Interviewer: The target is a hemerythrin domain-containing protein from Methanomassiliicoccus luminyensis: MCGAVRRPMMDLFEMIRKEHKEIMKATERLIGSDPADRVDTMGDLIVRALTHMSAEEHSIYPAIEQLQGVYRSIGLRNEEDHYMARAVLNDLLYKGLDHEHWTAKLQLLRDLFQRHMESEEDITFGAIAGHFTQEEINELADKYRKTQAELTRVGVPASTMANR

The starting nanobody, numbered sequentially, is: QVQLVESGGGLVQAGGSLRLSCAASGFPLFLANVYWYRQAPGKEREWVAAISGISGTTRYADSVKGRFTISRDNAKNTVYLQMNSLKPEDTAVYYCNVNLEDLLGKEYEYWGQGTQVTVSA

Structure prediction before any mutation:
Amino acid sequence: MCGAVRRPMMDLFEMIRKEHKEIMKATERLIGSDPADRVDTMGDLIVRALTHMSAEEHSIYPAIEQLQGVYRSIGLRNEEDHYMARAVLNDLLYKGLDHEHWTAKLQLLRDLFQRHMESEEDITFGAIAGHFTQEEINELADKYRKTQAELTRVGVPASTMANR
Amino acid sequence: QVQLVESGGGLVQAGGSLRLSCAASGFPLFLANVYWYRQAPGKEREWVAAISGISGTTRYADSVKGRFTISRDNAKNTVYLQMNSLKPEDTAVYYCNVNLEDLLGKEYEYWGQGTQVTVSA
């Protein structure tokens, strides 16, 4: 096919596994952080988690949900896990929790992430590999990366010429 | 809970510089797109500059490009507008505006109360 040798892009599963490890590391760092460092450490976790979750929601979960039976349930369940993770992150950011409750809620988030990511890597990856061709998996990887890129853009607001 | 406080305005001679600050409390500012607007007497409010929340990408209105710089200090939860080579036409009240989508998709818009910049000839 191609005459020139280039390293293939990191495949979808390798990319997701790497992001899972980075999210878990960021979560542990936040658990261990002092209040003075919390803004930056929380910010790092939020960016990693949101771009990761949104990318899955616009790529692999819709694909799995088109499958029959248990595979559709796997996709829907993964989306519910993401909703719960978002709700917990939202509370950590905006609810004004004291240190003890903040810490407890963050530890619950870690447990949710770990269970979700282990299940995904164990079950969801297999479902994708068993039901999609490599070309289709590459298309999912493209959607994944496109979603992450879109989260970083800033547009000129529509209200620049009008009082808002 | 959520508050935006602008500061740094004042009176300055043409050609001078000022640095405006927009300090946020109640949420991490880098999660939101932050905009500076200005409103001169008798005119409509106009957009001046923007910084994206996640990427930190900046954009400027043509009238200020090359003279103004928007930047962010995440540790202080503050966005700055460095205004150089000021002209009398830059005289206005400057407003900080934040557009935030929370993690569950709910959208919020916040405005500061404004800070006056006056550039004398």

Designer: Every structure and binding outcome here comes from computation, not measurement.

Interviewer: In the binder's CDR3, L100 rests against the target's Y94. Would L100->V help or hurt predicted binding?

Designer: Neither, really, so the parent, our best design so far, stays. The shorter valine only grazes Y94, suggesting that this contact contributes little.

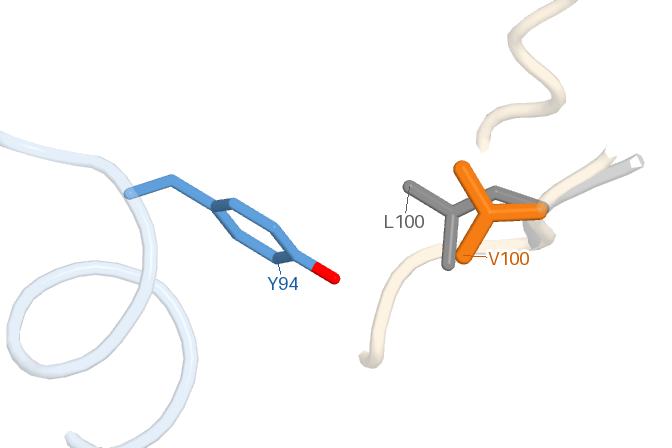
L100->V beside target Y94, with the old side chain gray, the new one orange and target residues blue. These views use one predicted model apiece and draw its polar contacts as dashes; a bond that most other predictions lack is treated as absent in the text.

Interviewer: Next come S55->N and L103->I. In CDR2, S55 hydrogen-bonds to the target's T152 backbone, while CDR3's L103 lies against target L50, R86, L89, N90 and L93. Is this a predicted improvement?

Designer: No, it's a step backward. Isoleucine keeps those contacts, but asparagine loses the bond and the binder shifts. Either replacement could be responsible.

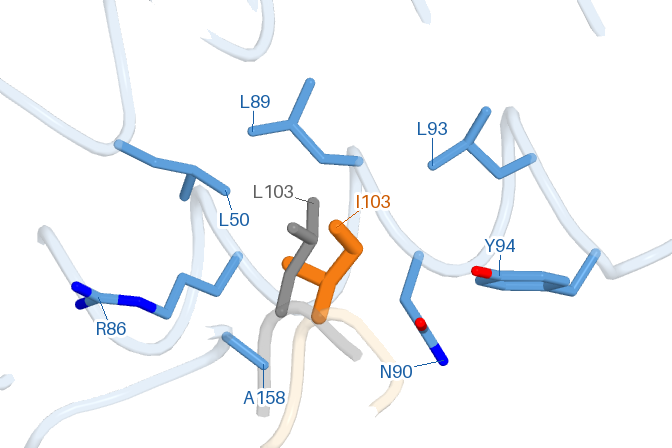
L103->I among target L50, R86, L89, N90 and L93.

Interviewer: Binder I54 meets target V47, and binder L104 covers target Y83, R86, A87 and N90. Are I54->G and L104->N expected to be deleterious?

Designer: Yes, severely, with no reliable binding arrangement predicted. Both remove hydrophobic surface, a plausible cause, though their effects can't be separated.

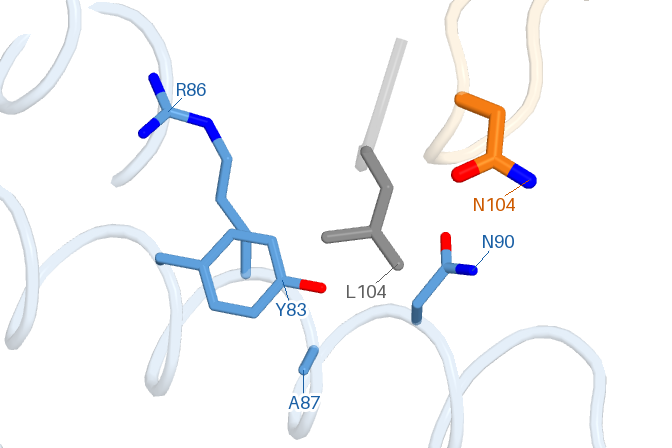
L104->N overlaid on the parent's pose, near target Y83, R86, A87 and N90.

Interviewer: CDR2's R59 hydrogen-bonds to the target's V154 backbone. Would R59->T help or hurt in the prediction?

Designer: It makes little difference, and we keep the parent. Threonine has no consistent target contact, so the arginine's bond appears dispensable.

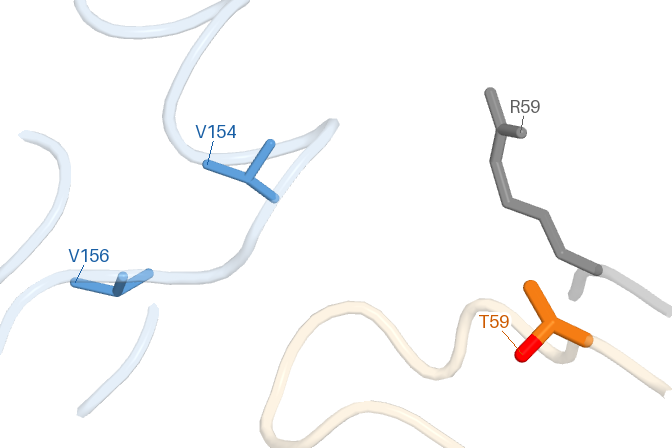
R59->T near target V154 and V156.

Interviewer: Does S55->G, at the serine bonded to target T152, improve on the parent's predicted binding?

Designer: Yes, and it becomes the parent. Glycine hardly reaches T152, but binder S52 now bonds to that backbone, and binder N33 and I54 gain target V154 and L50. Although R59's bond and L103's contact with target L93 go, a smaller, more flexible residue may let CDR2 settle better.

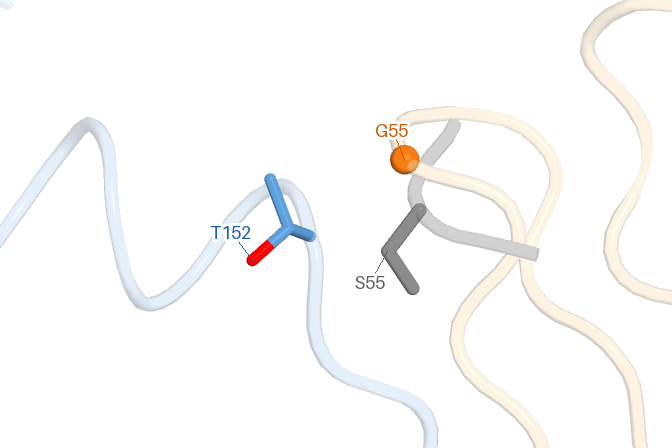
S55->G beside target T152.

Interviewer: In this parent, binder T57 bonds to the target's T152 backbone. Binder L103 touches target I46, L89 and N90, with backbone hydrogen bonds to R86 and N90. Are T57->I and L103->Y predicted to be deleterious?

Designer: Yes, heavily, and no dependable pose emerges. Isoleucine lacks threonine's hydroxyl and tyrosine adds bulk, but this round can't apportion blame.

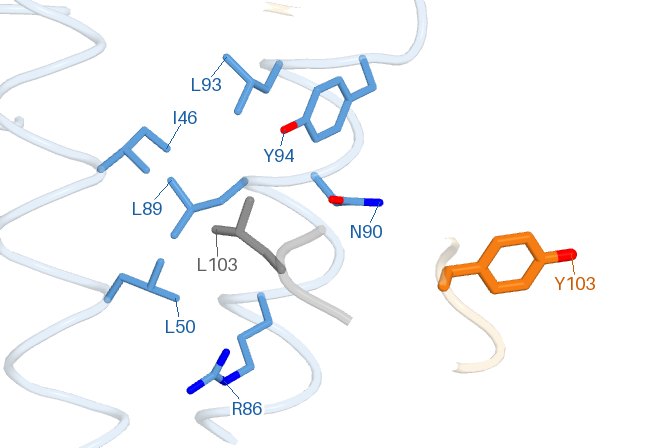
L103->Y overlaid on the parent's pose, near target I46, R86, L89 and N90.

Interviewer: CDR1's F30 lies against target G43, I46 and L93, while G55 skims target T152. Would F30->Y with G55->Q help or hurt the modelled interaction?

Designer: Hurt. Tyrosine bonds to the target's V39 backbone and glutamine to that of T152, but the binder shifts and position 30 leaves I46 and L93. The new hydrogen bonds may not repay the disturbed packing.

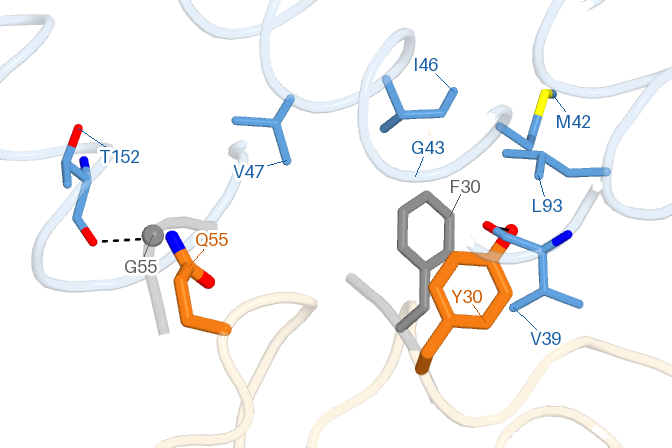
F30->Y and G55->Q with target V39, G43, I46, L93 and T152.

Interviewer: What about L103->Y alone, replacing the leucine against target I46, L89 and N90? Is that a predicted improvement?

Designer: No, it's a large step backward, without a credible pose. Tyrosine is damaging by itself, probably because its ring can't fit between the target's helices.

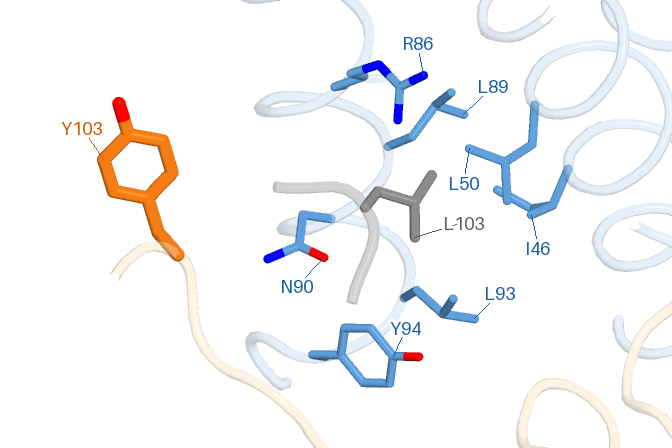
L103->Y alone, overlaid on the parent's pose among target I46, L89 and N90.

Interviewer: Take F30->V, at the ring touching target G43, I46 and L93, with T57->R, at the threonine bonded to target T152. Is that deleterious to computed binding?

Designer: No, it is neutral, and the parent stands. Valine retains G43 and L93, and arginine also bonds to T152, which may explain the tolerance.

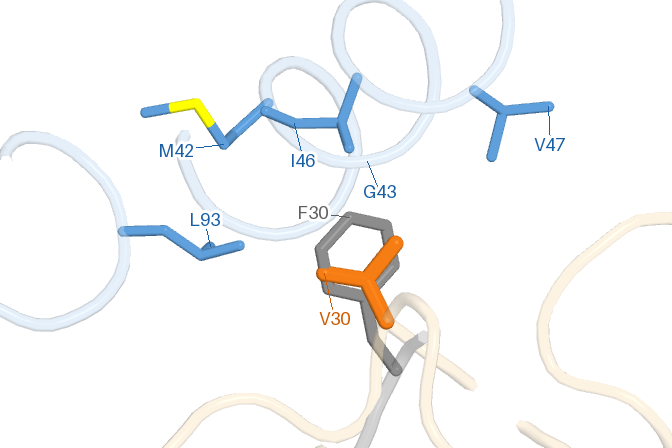
F30->V near target G43, I46 and L93.

Interviewer: Binder G55 only brushes target T152. Would G55->I be expected to help or hurt?

Designer: Hurt. Isoleucine does press against T152, but binder F30 and L31 both lose target I46. Like the asparagine and glutamine variants, this suggests that bulk at 55 unsettles the fit.

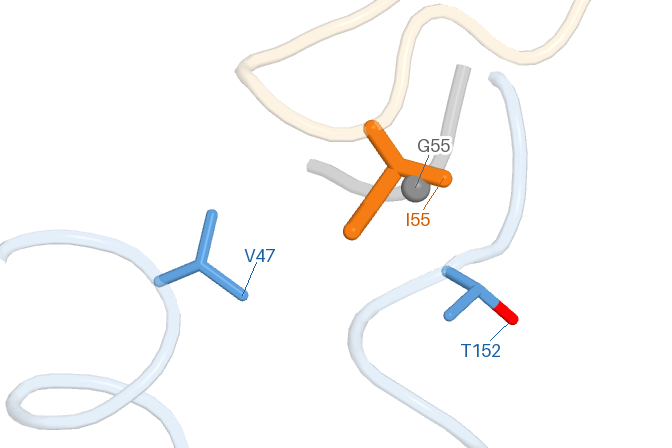
G55->I near target V47 and T152.

Interviewer: Now F30->V comes with R59->A. F30 contacts target G43, I46 and L93, and R59 leans on target V154. Is this a predicted improvement?

Designer: Yes, and both carry forward. Valine keeps L93, alanine skims V154 and V156, and binder L103 gains packing against target R86. Smaller side chains may ease the fit, but neither earns the credit alone here.

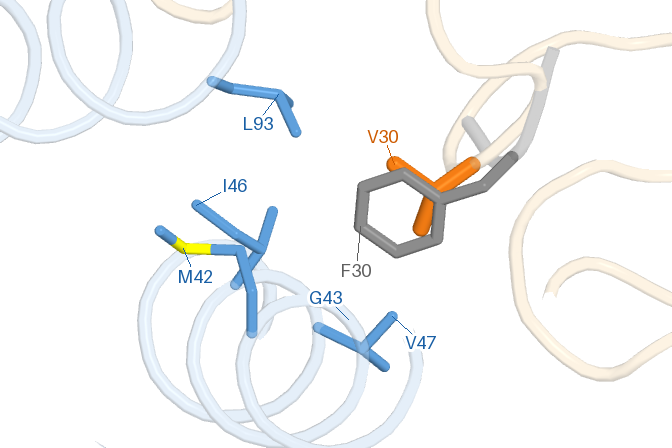
F30->V with target G43, I46, V47 and L93.

Interviewer: CDR3's N99 has no lasting target contact, and L100 touches target Y94. Are N99->H and L100->V deleterious in the prediction?

Designer: No, they are advantageous and give us a new parent. Histidine makes no stable contact either, and valine grazes Y94, which binder F27 now reaches. Valine may make room for F27, but it was neutral alone in an earlier parent, so the cause is uncertain.

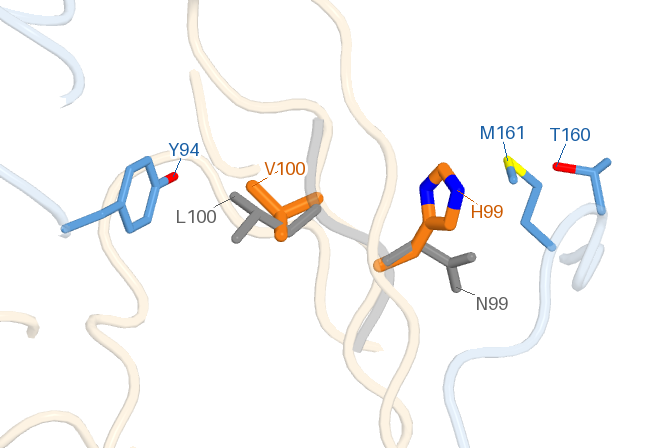
N99->H and L100->V near target Y94, T160 and M161.

Interviewer: Binder Y35 covers target V154 and P157, and binder I54 sits against target V47, L151 and T152. Would Y35->L with I54->H help or hurt predicted binding?

Designer: Hurt, badly. Leucine loses its hold, histidine makes only glancing contacts, and the binder shifts, taking framework residues Y37 and W47 off target P157. Losing an aromatic ring or adding polarity beside hydrophobic residues could each be costly.

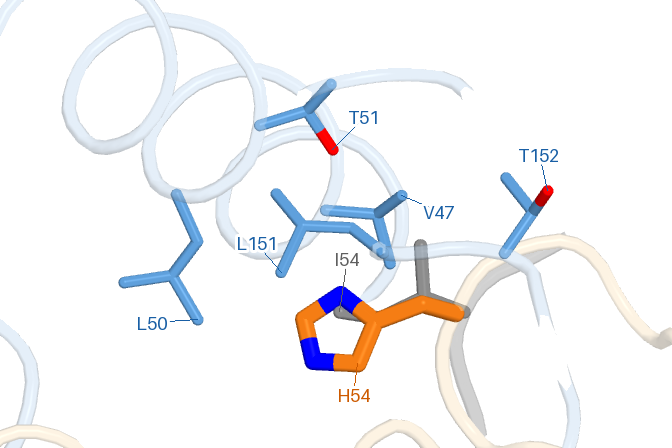
I54->H among target V47, L50, L151 and T152.

Interviewer: Binder F27 touches target Y94, as does D102, which also hydrogen-bonds to target N90. Does F27->I with D102->E improve on the parent's modelled binding?

Designer: No, it's a step backward. Isoleucine loses Y94, while glutamate keeps it but loses N90, and L103's backbone bond to target R86 disappears. Ring size and acid length may both matter.

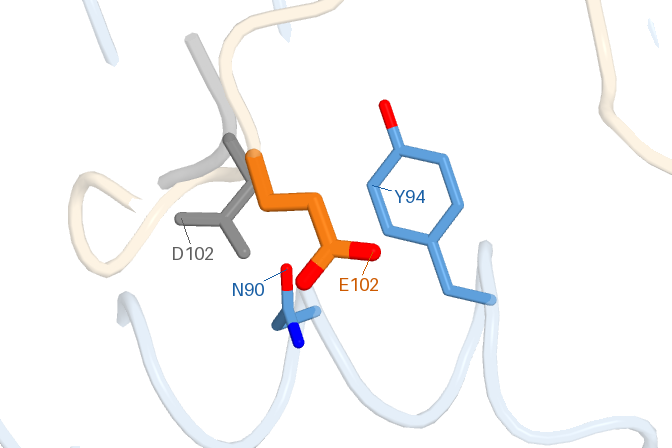
D102->E beside target N90 and Y94.

Interviewer: Binder V30 touches target L93. Is restoring phenylalanine, with V30->F, predicted to be deleterious?

Designer: Yes, strongly. The ring regains target G43 and I46, while binder L31 loses target L50. The contacts don't explain so large a drop, but this parent clearly favors valine.

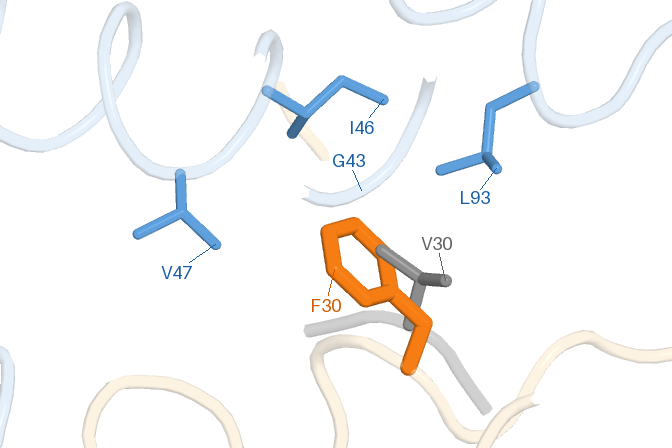
V30->F near target G43, I46 and L93.

Interviewer: Binder F27 rests on target Y94, and binder S52 bonds to the target's T152 backbone and touches V154. Would F27->W with S52->G help or hurt in the model?

Designer: Neither, so the parent remains. Tryptophan preserves the aromatic contact with Y94. Glycine loses the bond, but binder T57 gains one to the target's V154 backbone, perhaps compensating.

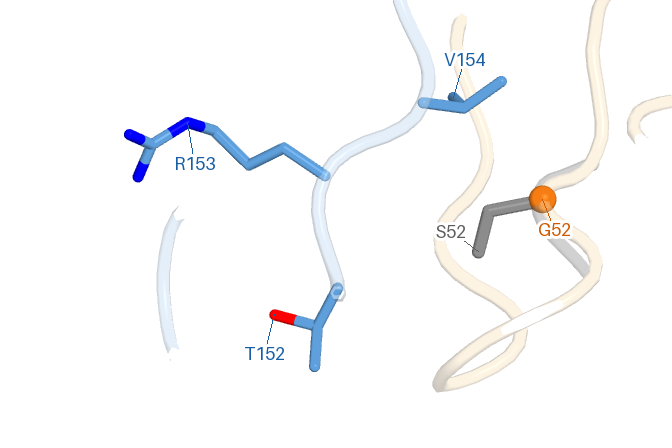
S52->G near target T152, R153 and V154.

Interviewer: CDR2's G53 lightly contacts target V47, and L103 nestles among target I46, R86, L89 and N90. Is G53->L with L103->Y a predicted improvement?

Designer: No, it is far worse, with no trustworthy pose. Tyrosine at 103 was already damaging alone, so we learn little about position 53.

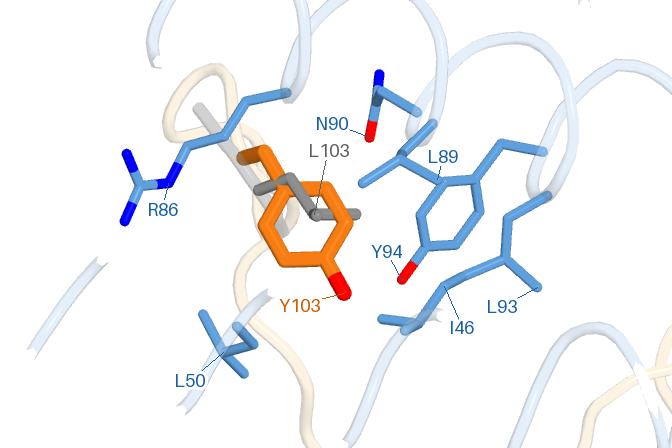
L103->Y with target I46, R86, L89 and N90.

Interviewer: Which design is best overall?

Designer: The one carrying F30->V, S55->G, R59->A, N99->H and L100->V. It has a confidently modelled interface and far better predicted binding than the start.

Its sequence is: QVQLVESGGGLVQAGGSLRLSCAASGFPLVLANVYWYRQAPGKEREWVAAISGIGGTTAYADSVKGRFTISRDNAKNTVYLQMNSLKPEDTAVYYCNVHVEDLLGKEYEYWGQGTQVTVSA

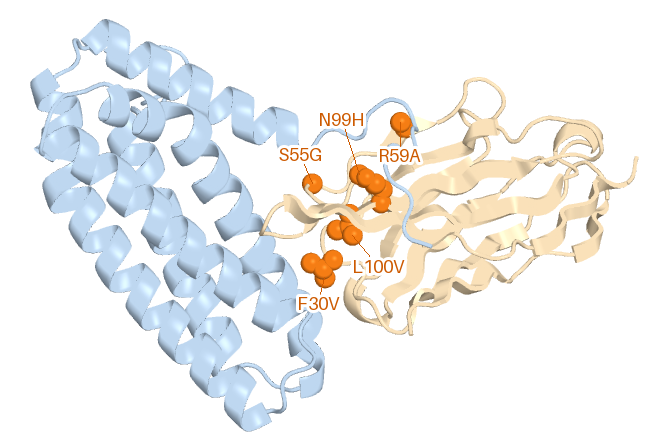
The final complex, with the target pale blue, the binder pale orange and the changed side chains as orange spheres.

Interviewer: What does this target want from a binder?

Designer: The predictions favor hydrophobic packing against its helices, supported by hydrogen bonds. In CDR3, that means leucine at 103 against target I46, R86, L89 and N90, leucine at 104 beside Y83 and A87, and aspartate at 102 bonding to N90. In CDR1, they favor valine at 30 against target L93, an aromatic ring at 27 against Y94, and L31 against I46 and L50.

CDR2 does best with glycine at 55 and keeps I54 against target V47 and L151, with adaptable hydrogen bonding around T152. Binder Y35, Y37 and W47 cover the target's loop at P157, and position 59 needs no arginine.

The evidence is firmest for positions 30, 55 and 103, each changed alone, while the case for 27, 35, 54, 102 and 104 rests on paired replacements. The predictions argue against tyrosine at 103, bulk at 55, phenylalanine at 30 in this design, and assuming that added contacts mean tighter binding.